A protein surface that mixes long, positively charged side chains with exposed hydrophobic groups sets a binder two tasks: it must offer partners for the charges it covers, and it must fit closely against the nonpolar parts. The site studied here, on an amidohydrolase from Stutzerimonas nitrititolerans, was such a surface, built mostly from strands. The binder was an antibody Fv. Every structure and outcome described here came from a model's prediction, and none from an experiment.

Target sequence: METVNYDLVLADMYRIEGGLLCGSHAEIAIMDGEVEVDRIHRRGKLWESSYCIPYQGKPGLTAVLLSGKCQVRFGVAGAAHHG

Starting design: VH: QVQLQESGPGLVAPSQSLSITCTVSGFSLTSSIVNWVRQPPGKGLEWLGMIWPNGITTYNSALKSRLSISKDNSKSQVFLKMNSLHTDDTARYYCARERFNALAYWGQGTTVTVSS VL: DIVLTQSPASLSASVGETVTITCRASGNIYDDLAWYQQKQGKSPQLLVYYANNLMDGVPSRFSGSGSGTQYSLKINSLQPDDFGSYYCQHDDDSITFGGGTKLEIK

Folding the sequences together gives this model.
């Protein structure tokens, strides 16, 4: 019934393995409590940069990074972000 | 504000080496990845390689044996060297700054013609 | 080794029309796809990153979409300034470009 707009922000998605620079991935579960309700996959490299993936869903969702090297932030989109 | 500018030799003979300098401003080479891309006349874009802030490089596997990318952070310059030129290496050569896992800022490019 | 197949290779259209250009990846690229515009004699310009994020200053009549292996760039209400070549691009451990689409005035 009620839906909420979220921002899923990915940043610093990369890895260095054996002295080699390479991209990474982010496998992210969207959670309703302990229940996974969605899964989002991304690949590439984000060096000192970030981008936002808009996400709409029910209230109370959270996000968990399941695998990959990435900083992940997930929260309700503010008025400035929708403005 | 962000600018990249390529400077190269113009005309080069086959079997010789190509050296191109990318001079950058508006950002630091210690915090950005820079890529090299070329475009033969009337053809598409071909990635050549990249250099990371820490100096690590990766190259197009088909060209790797002939390519070298380096930089001088204090001079804000990135260098491309390609050995053993063929006429097929005739192209416009670009440097580009990476943001958002994409090539967000490009130089104007410099044309290199390989001809006897 | 991801291969990008762009279609069509060339397209003729009139000002005011809506066109769609497609890019098919040989495997799932997880929305890691960019679109570039290149006008005759100019450098490429980034239009869209991560499939559907429009660069600042790009007109809203451009939009990117797709997921998995199928991606599209849509241009609504073509303007004279929109004619040129368009490229898709994927970035993993290396960068791959599609073969390009030349958009010509009809």
């Amino acid at each position: 019934m009620e839906t909420v707009n979220y921002d899923l922000v990915l940043a610093d998605m990369y890895r260095i393995e054996g002295g080699l620079l390479c991209g990474s991935h982010a496998e992210i579960a969207i959670m309703d409590g302990e229940v996974e309700v969605d899964r989002i996959h991304r690949r590439g490299k984000l060096w000192e940069s970030s981008y936002c993936i808009p996400y709409q869903g029910k209230p109370g969702l959270t996000a968990v990074l399941l695998s990959g090297k990435c900083q992940v932030r997930f929260g309700v989109a503010g008025a400035a972000h929708h403005g | 504000q962000v600018q990249l500018q390529e400077s190269g030799p113009g005309l080069v003979a086959p079997s010789q080496s190509l050296s191109i300098t990318c001079t950058v401003s508006g950002f630091s080479l210690t915090s950005s990845i820079v890529n090299w891309v070329r475009q033969p006349p009337g053809k598409g874009l071909e990635w050549l390689g990249m250099i990371w802030p820490n100096g690590i490089t990766t190259y197009n596997s088909a060209l790797k044996s002939r390519l070298s990318i380096s930089k001088d952070n204090s001079k804000s310059q990135v260098f491309l060297k390609m050995n053993s030129l063929h006429t097929d290496d005739t192209a416009r050569y670009y440097c580009a700054r990476e943001r958002f896992n994409a090539l967000a800022y490009w130089g104007q490019g410099t044309t290199v013609t390989v001809s006897s | 080794d991801i291969v990008l197949t762009q279609s069509p290779a060339s397209l003729s259209a009139s000002v005011g029309e809506t066109v769609t250009i497609t890019c098919r990846a040989s495997g799932n690229i997880y929305d890691d796809l960019a679109w570039y515009q290149q006008k005759q004699g100019k450098s490429p310009q980034l239009l869209v990153y991560y499939a559907n994020n429009l660069m600042d200053g790009v007109p809203s009549r451009f939009s990117g979409s797709g997921s998995g292996t199928q991606y599209s760039l849509k241009i609504n209400s073509l303007q004279p300034d929109d004619f040129g070549s368009y490229y898709c691009q994927h970035d993993d451990d290396s960068i791959t470009f599609g073969g390009g689409t030349k958009l010509e005035i009809k």

Antibody residues carry H: for the heavy chain or L: for the light chain, and are numbered sequentially along each. Residues without a prefix belong to the target.

At the start, Lys45 formed salt bridges with H:Glu98 and L:Asp91 and lay against H:Ile33, H:Met50 and H:Trp52. CDR-H2 covered Leu21 and Trp47, while the light chain met His41, Arg42, Arg43 and Tyr51. Each mutant was made from, and compared with, the best design so far, called the working design.

The first mutant, H:p.Pro53Arg, replaced a CDR-H2 proline that rested on Trp47. It came out behind in the prediction. The antibody could not be placed with confidence, so the arginine's contacts were unknown. A long, charged side chain was probably a poor substitute for a compact ring that both stiffened the loop and met the indole.

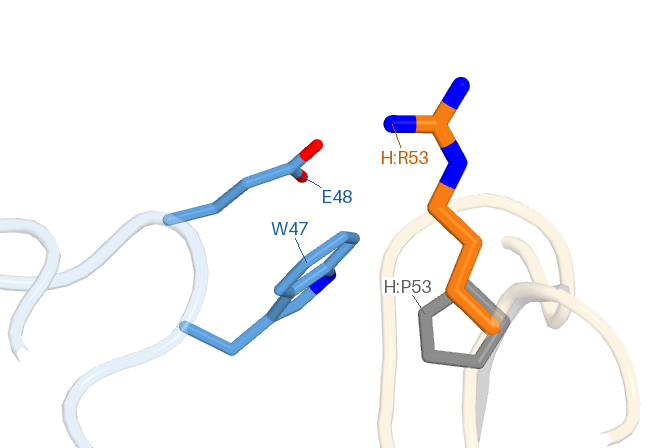
H:p.Pro53Arg is overlaid near Trp47 and Glu48, with the old side chain gray, the new one orange and target residues blue. Here and below, any dashes link polar atoms that lie close in one sampled model; the text counts only contacts that most of the models share.

In L:p.Tyr50Phe + L:p.Asp93Pro, the CDR-L2 tyrosine had touched Arg42 and Tyr51 and hydrogen-bonded to the Arg43 backbone, while the CDR-L3 aspartate had only grazed Cys22 and Gly23. The pair fell behind, with no reliable pose. Either losing the hydroxyl or constraining CDR-L3 with proline could have been responsible.

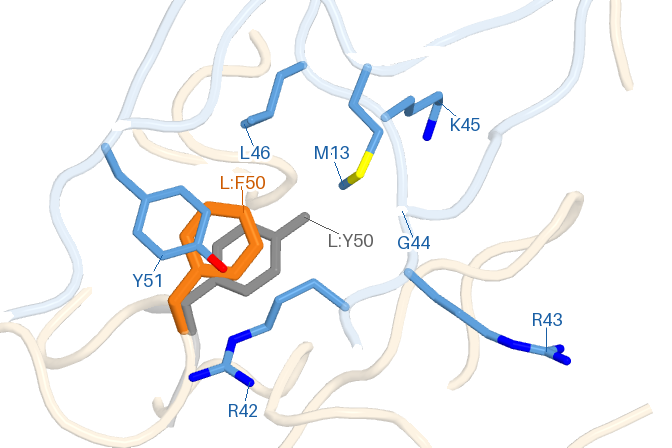
L:p.Tyr50Phe is overlaid near Arg42, Arg43 and Tyr51.

Next, L:p.Asp92Trp put a large aromatic group at a CDR-L3 position that had brushed Arg43 and Lys45. The prediction placed it behind the working design and left its binding geometry uncertain. Between two basic residues, a small acid plausibly suited the space better than a bulky, neutral ring.

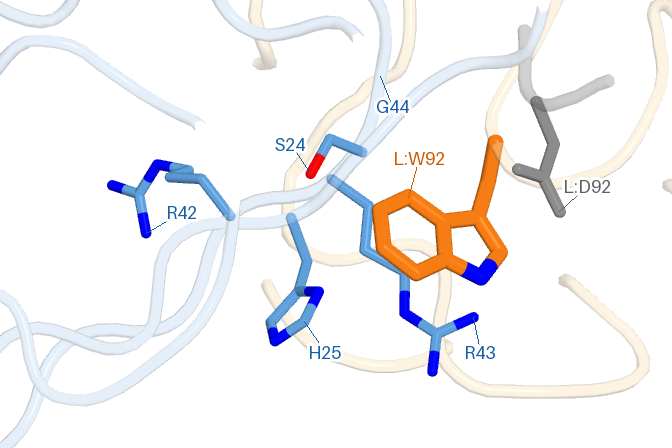
L:p.Asp92Trp is overlaid near Ser24, His25 and Arg43.

Two CDR-H2 residues changed in H:p.Asn54Val + H:p.Thr58Asn. The asparagine had lain against Leu21, which the threonine scarcely reached. This mutant came out ahead and became the working design. H:Val54 now sat on Trp47, and H:Asn58 hydrogen-bonded to the Leu21 backbone. Elsewhere, L:Asn53 gained a hydrogen bond to Tyr51, while L:Tyr50 lost its bond to Arg43. A nonpolar group on the indole and an amide beside exposed backbone both made chemical sense, but neither was tested alone.

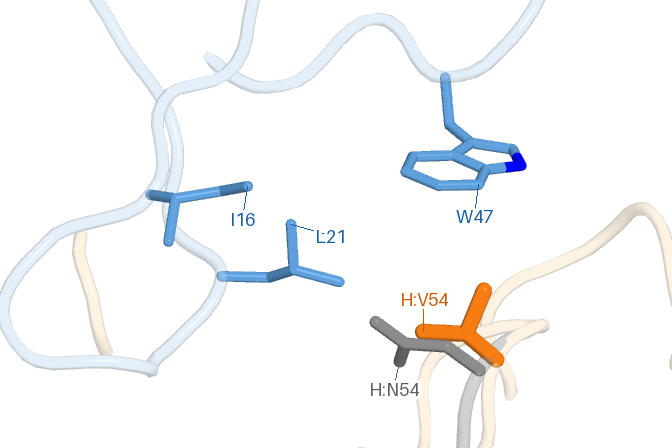
H:p.Asn54Val is shown with Ile16, Leu21 and Trp47.

The mutant L:p.Asp32Thr + L:p.Tyr50Ser exchanged a CDR-L1 acid lying against Arg43, and the ring lying against Tyr51, for small hydroxyl-bearing residues. It finished far behind. No dependable pose emerged, but removing a complementary charge and a broad contact surface together may have left the light chain little to hold.

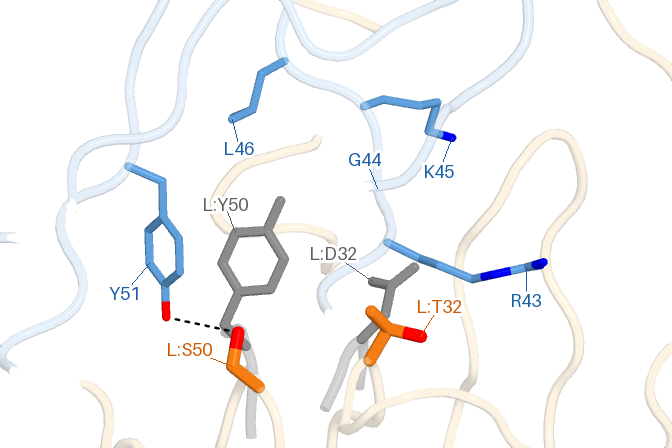
L:p.Asp32Thr + L:p.Tyr50Ser appears beside Arg43, Lys45 and Tyr51.

With H:p.Met50Asn, a CDR-H2 methionine that leaned on Lys45 became shorter and polar. The result lay behind the working design. The asparagine hardly reached Lys45, and although L:Tyr50 regained its bond to the Arg43 backbone, this apparently did not repay the lost packing.

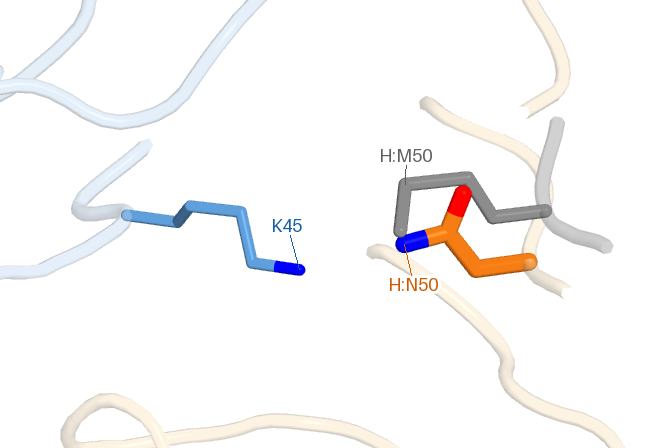
H:p.Met50Asn is shown beside Lys45.

Both third loops changed in H:p.Glu98Asp + H:p.Asn101Met + L:p.Asp92Pro. In the working design, H:Glu98 paired with Lys45 and L:Asp92 with Arg43, while H:Asn101 touched Gly44 and Lys45 and hydrogen-bonded to the lysine's backbone. The combination came out behind. H:Asp98 kept its salt bridge, H:Met101 spread over Arg43, Gly44 and Lys45 without the hydrogen bond, and L:Pro92 made only glancing contact. The lost polar interactions probably outweighed the return of the bond from L:Tyr50 to Arg43.

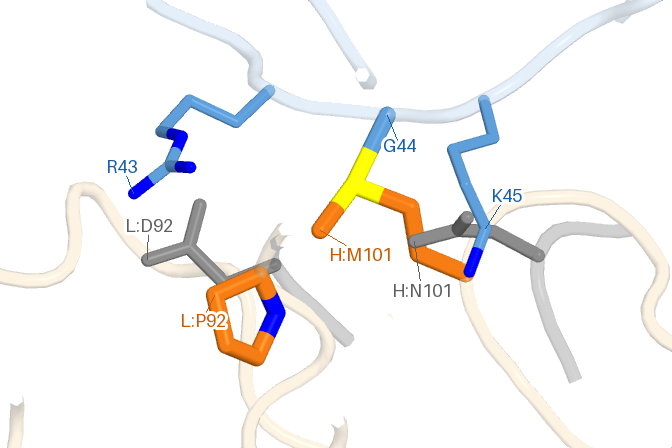
H:p.Asn101Met + L:p.Asp92Pro is drawn with Arg43, Gly44 and Lys45.

The mutant H:p.Ser31Gln + H:p.Ile33Met + L:p.Asn53Gly altered a CDR-H1 serine at the fringe of Trp47 and Glu48, the nearby isoleucine on Lys45, and the CDR-L2 asparagine bonded to Tyr51. It came out about level and was not kept. H:Met33 still covered Lys45, but H:Gln31 and L:Gly53 made no lasting contact, and L:Tyr30 left Arg42. New contacts from H:Phe100 to Tyr51 and from H:Asn101 to the Arg43 backbone may have offset the losses.

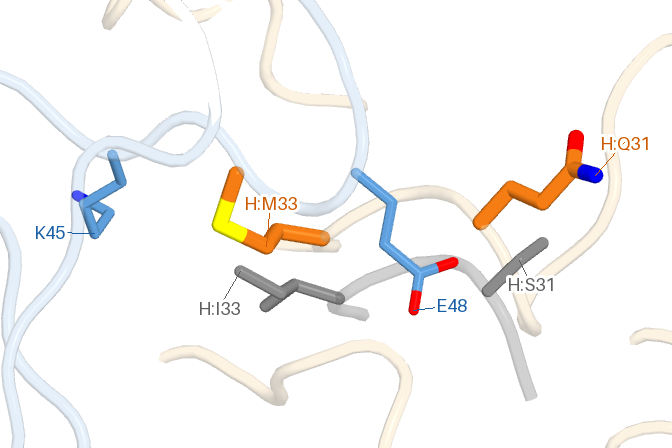
H:p.Ser31Gln + H:p.Ile33Met is shown with Lys45 and Glu48.

In CDR-L3, L:p.His90Arg replaced a histidine that only skimmed Arg43. The prediction hardly moved, and the working design stayed. The new arginine brought a like charge close to Arg43, while L:Tyr50 recovered its bond to that residue's backbone. Any repulsion was perhaps mild or compensated.

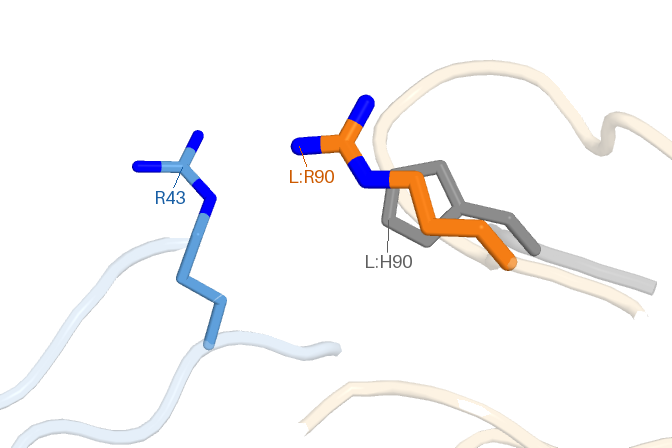
L:p.His90Arg appears next to Arg43.

Then L:p.Asp32Asn + L:p.Tyr50Arg + L:p.His90Phe changed the same histidine along with the acid on Arg43 and the tyrosine on Tyr51. This mutant roughly tied with the working design and was set aside. L:Asn32 and L:Phe90 both lay against Arg43, the asparagine also bonding to its backbone. L:Arg50 maintained contact with Tyr51, although L:Asn53 lost its hydrogen bond there. In this company, a long side chain seemed able to stand in for the tyrosine ring.

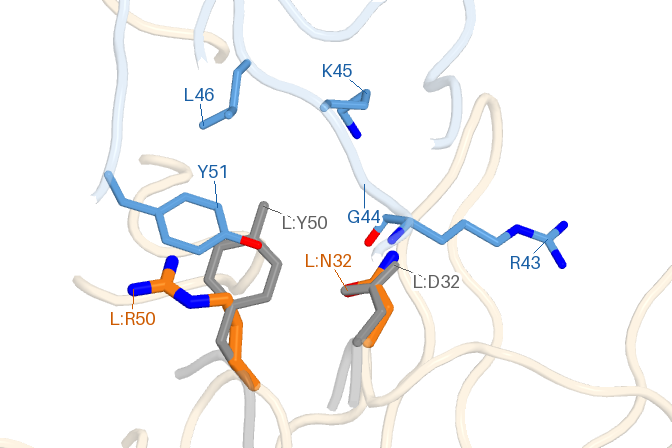
L:p.Asp32Asn + L:p.Tyr50Arg is drawn near Arg43, Lys45 and Tyr51.

The single mutation H:p.Asn101Tyr enlarged the CDR-H3 residue that nestled against Gly44 and Lys45 and bonded to the latter's backbone. It landed behind, without a trustworthy pose. Like the earlier methionine mutant, it suggested that a small amide fitted this close approach to the strand better than a bulky group.

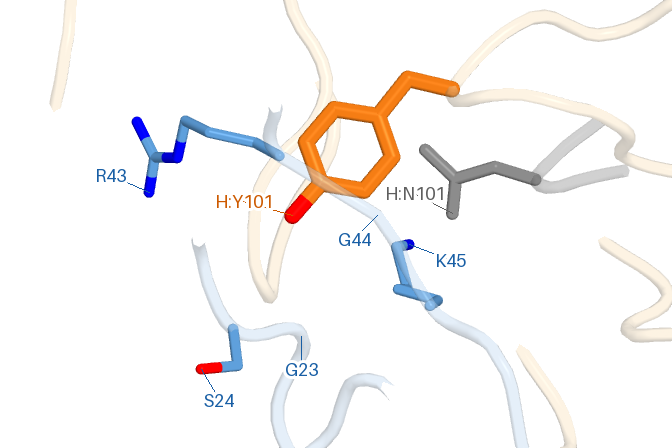
H:p.Asn101Tyr is shown with Arg43, Gly44 and Lys45.

In H:p.Ile33Thr + H:p.Glu98Asp + L:p.Asp92Ser, the old residues had supplied packing on Lys45, a salt bridge to Lys45 and a salt bridge to Arg43, respectively. The prediction put this mutant far behind and settled on no clear pose. Disturbing the partners of both basic residues was a plausible cause, though no single mutation could be blamed.

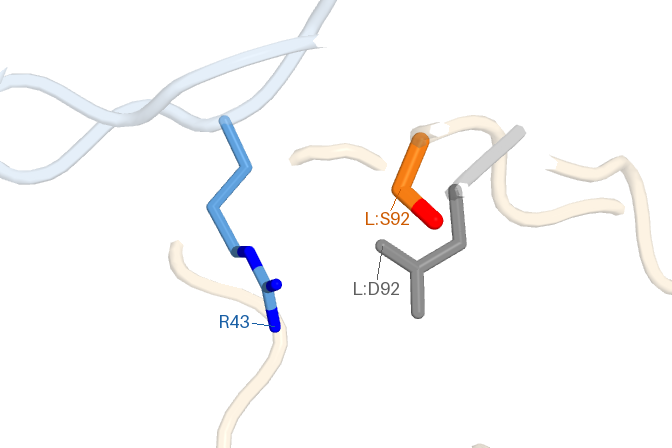
L:p.Asp92Ser is shown beside Arg43.

The mutant H:p.Met50Asn + H:p.Ile56His + L:p.Asn53Tyr changed the methionine on Lys45, a CDR-H2 isoleucine on Leu21 and the asparagine bonded to Tyr51. It came out far ahead and became the working design.

The pose shifted. H:His56 lay across Leu20 and Leu21 and hydrogen-bonded to the Leu21 backbone, while L:Tyr53 covered the target's Ile53 and Pro54 and bonded to the Pro54 backbone. H:Glu98 traded its Lys45 salt bridge for a hydrogen bond to Tyr51, H:Phe100 met Tyr51, and H:Trp52 reached Gly23. H:Pro53 left Trp47, and H:Asn101 released the Lys45 backbone. Since H:Asn50 still scarcely touched Lys45 and had fallen behind alone, the gain probably involved one or both new rings, though the smaller residue might have eased the shift.

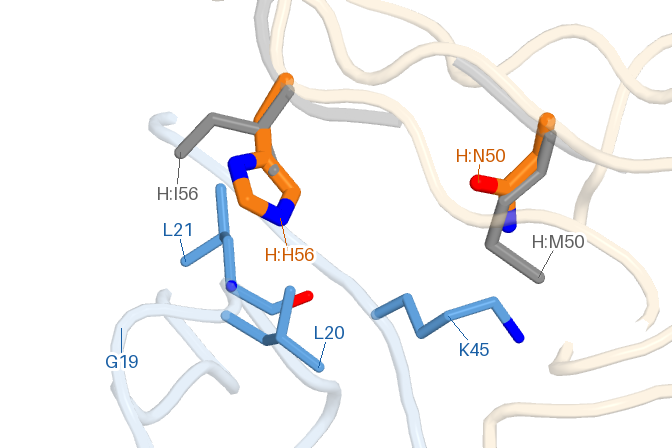
H:p.Met50Asn + H:p.Ile56His is shown in an overlay with Leu20, Leu21 and Lys45.

From there, H:p.His56Thr + H:p.Phe100Pro + L:p.Asn52Ser replaced the histidine on Leu20 and Leu21, the CDR-H3 phenylalanine on Tyr51 and Ile53, and a CDR-L2 residue with no stable contact. It dropped far behind. H:Thr56 retained only Leu20, H:Pro100 met Leu46 and Tyr51, and L:Ser52 remained unengaged. H:Glu98 swung from Tyr51 back to Lys45, and H:Asn101 lost its contact with Arg43 and its hydrogen bond to Lys45. Removing the rings may have undermined the shifted pose.

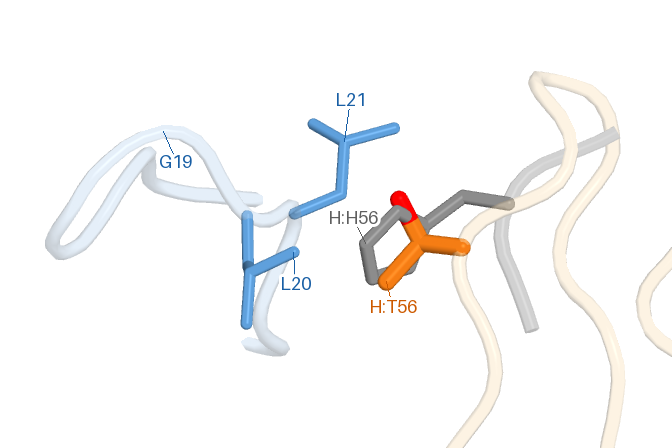
H:p.His56Thr appears with Gly19, Leu20 and Leu21.

Two adjacent CDR-H3 charges were removed in H:p.Glu98Gln + H:p.Arg99Met. The glutamate had hydrogen-bonded to Tyr51, and the arginine to the Ser50 backbone. The mutant came out behind by a wide margin. Both bonds disappeared, with H:Gln98 merely brushing Lys45 and H:Met99 resting on Tyr51, and H:Asn101 again loosened. New nonpolar contacts from H:Phe100 to Leu10 and Met13 apparently could not replace this polar network.

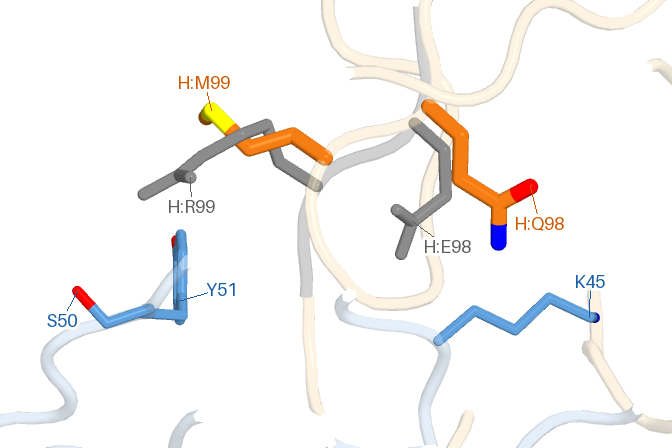
H:p.Glu98Gln + H:p.Arg99Met is drawn with Lys45, Ser50 and Tyr51.

The mutation H:p.Ile33Leu moved the branch point of the CDR-H1 side chain lying on Lys45. It came out ahead in the prediction and was carried forward. Leucine kept that contact, and H:Trp52 gained a hydrogen bond to the Leu21 backbone. The altered shape may have let the tryptophan settle more favorably.

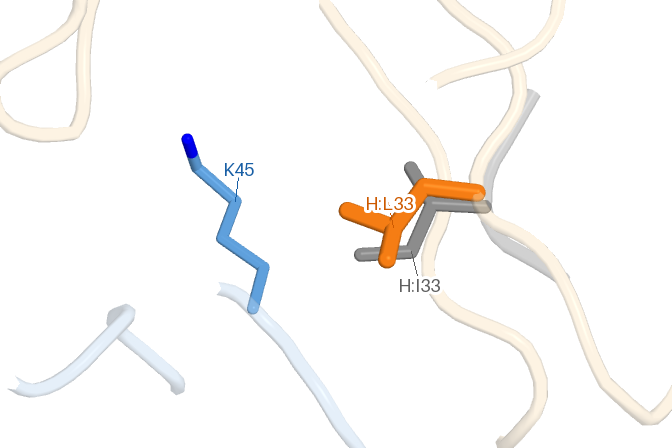
H:p.Ile33Leu is shown beside Lys45.

At the same position, H:p.Leu33Pro swapped the leucine on Lys45 for a ring tied into the backbone. This left the mutant far behind. Proline still touched Lys45, but H:Trp52 lost its new bond and H:Glu98 abandoned Tyr51 for Lys45. Proline's shorter reach or backbone constraint probably unsettled its neighbors.

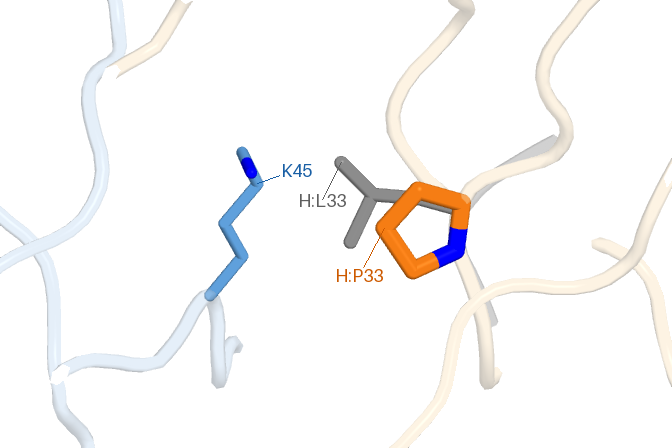
H:p.Leu33Pro is shown beside Lys45.

On its own, H:p.Glu98Gln turned the acid bonded to Tyr51 into an amide of similar size. The prediction placed it far behind the working design. Glutamine made only faint contact with Lys45, H:Trp52 lost its bond to Leu21, and H:Asn101 lost its Arg43 contact and Lys45 bond. The carboxylate, a stronger hydrogen-bond acceptor, seemed to organize this region, and its loss might have sufficed to explain the earlier double mutant.

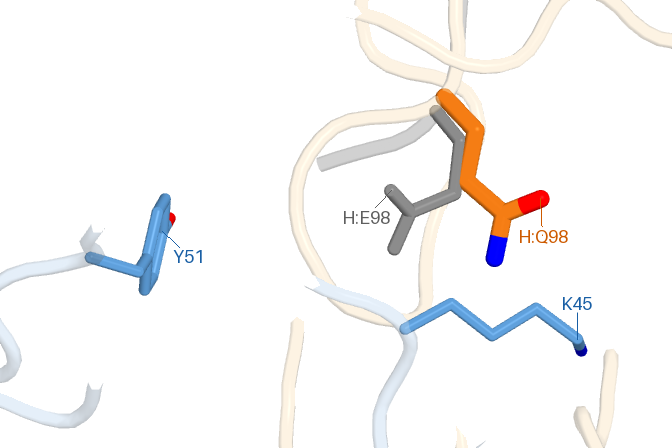
H:p.Glu98Gln appears with Lys45 and Tyr51.

The best design overall carried H:p.Ile33Leu + H:p.Met50Asn + H:p.Asn54Val + H:p.Ile56His + H:p.Thr58Asn + L:p.Asn53Tyr. It came out far ahead of the starting design, with a confidently predicted interface.

Final design: VH: QVQLQESGPGLVAPSQSLSITCTVSGFSLTSSLVNWVRQPPGKGLEWLGNIWPVGHTNYNSALKSRLSISKDNSKSQVFLKMNSLHTDDTARYYCARERFNALAYWGQGTTVTVSS VL: DIVLTQSPASLSASVGETVTITCRASGNIYDDLAWYQQKQGKSPQLLVYYANYLMDGVPSRFSGSGSGTQYSLKINSLQPDDFGSYYCQHDDDSITFGGGTKLEIK

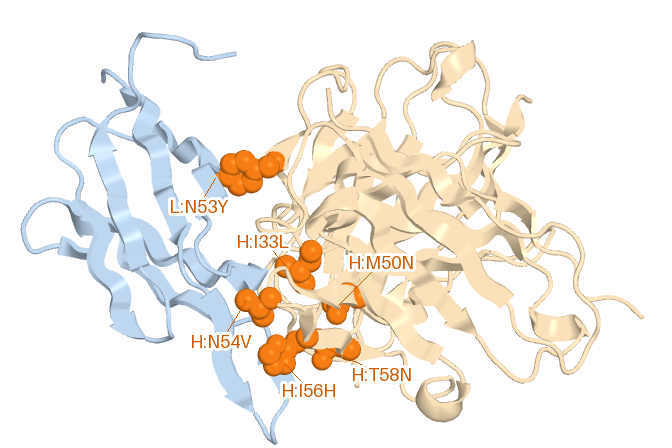
The whole final complex shows the target in pale blue, the binder in pale orange and the side chains that differ from the start as orange spheres.

Taken together, the predictions favored a binder that met the basic residues with acids: L:Asp91 at Lys45, L:Asp92 at Arg43 and L:Asp93 at Arg15. Lys45 also took nonpolar cover from H:Trp52 and H:Leu33, where leucine did better than isoleucine or proline. L:Asp91 and H:Trp52 were never varied, so their roles rested on contacts alone. In CDR-H3, the favored arrangement placed the carboxylate of H:Glu98 and the ring of H:Phe100 at Tyr51, H:Arg99 at the Ser50 backbone, and the small amide of H:Asn101 against Arg43, Gly44 and Lys45. At the flanks, it placed nonpolar H:Val54 on Trp47, and polar rings on hydrophobic strand residues, with H:His56 on Leu21 and L:Tyr53 on Ile53 and Pro54.

The predictions disfavored neutralizing H:Glu98, enlarging H:Asn101, giving up the acid at L:Asp92, and replacing H:Leu33 with proline or H:Pro53 with arginine. They also disfavored mutants that put small hydroxyl residues at both L:Asp32 and L:Tyr50, or removed the aromatic rings of H:His56 and H:Phe100 together.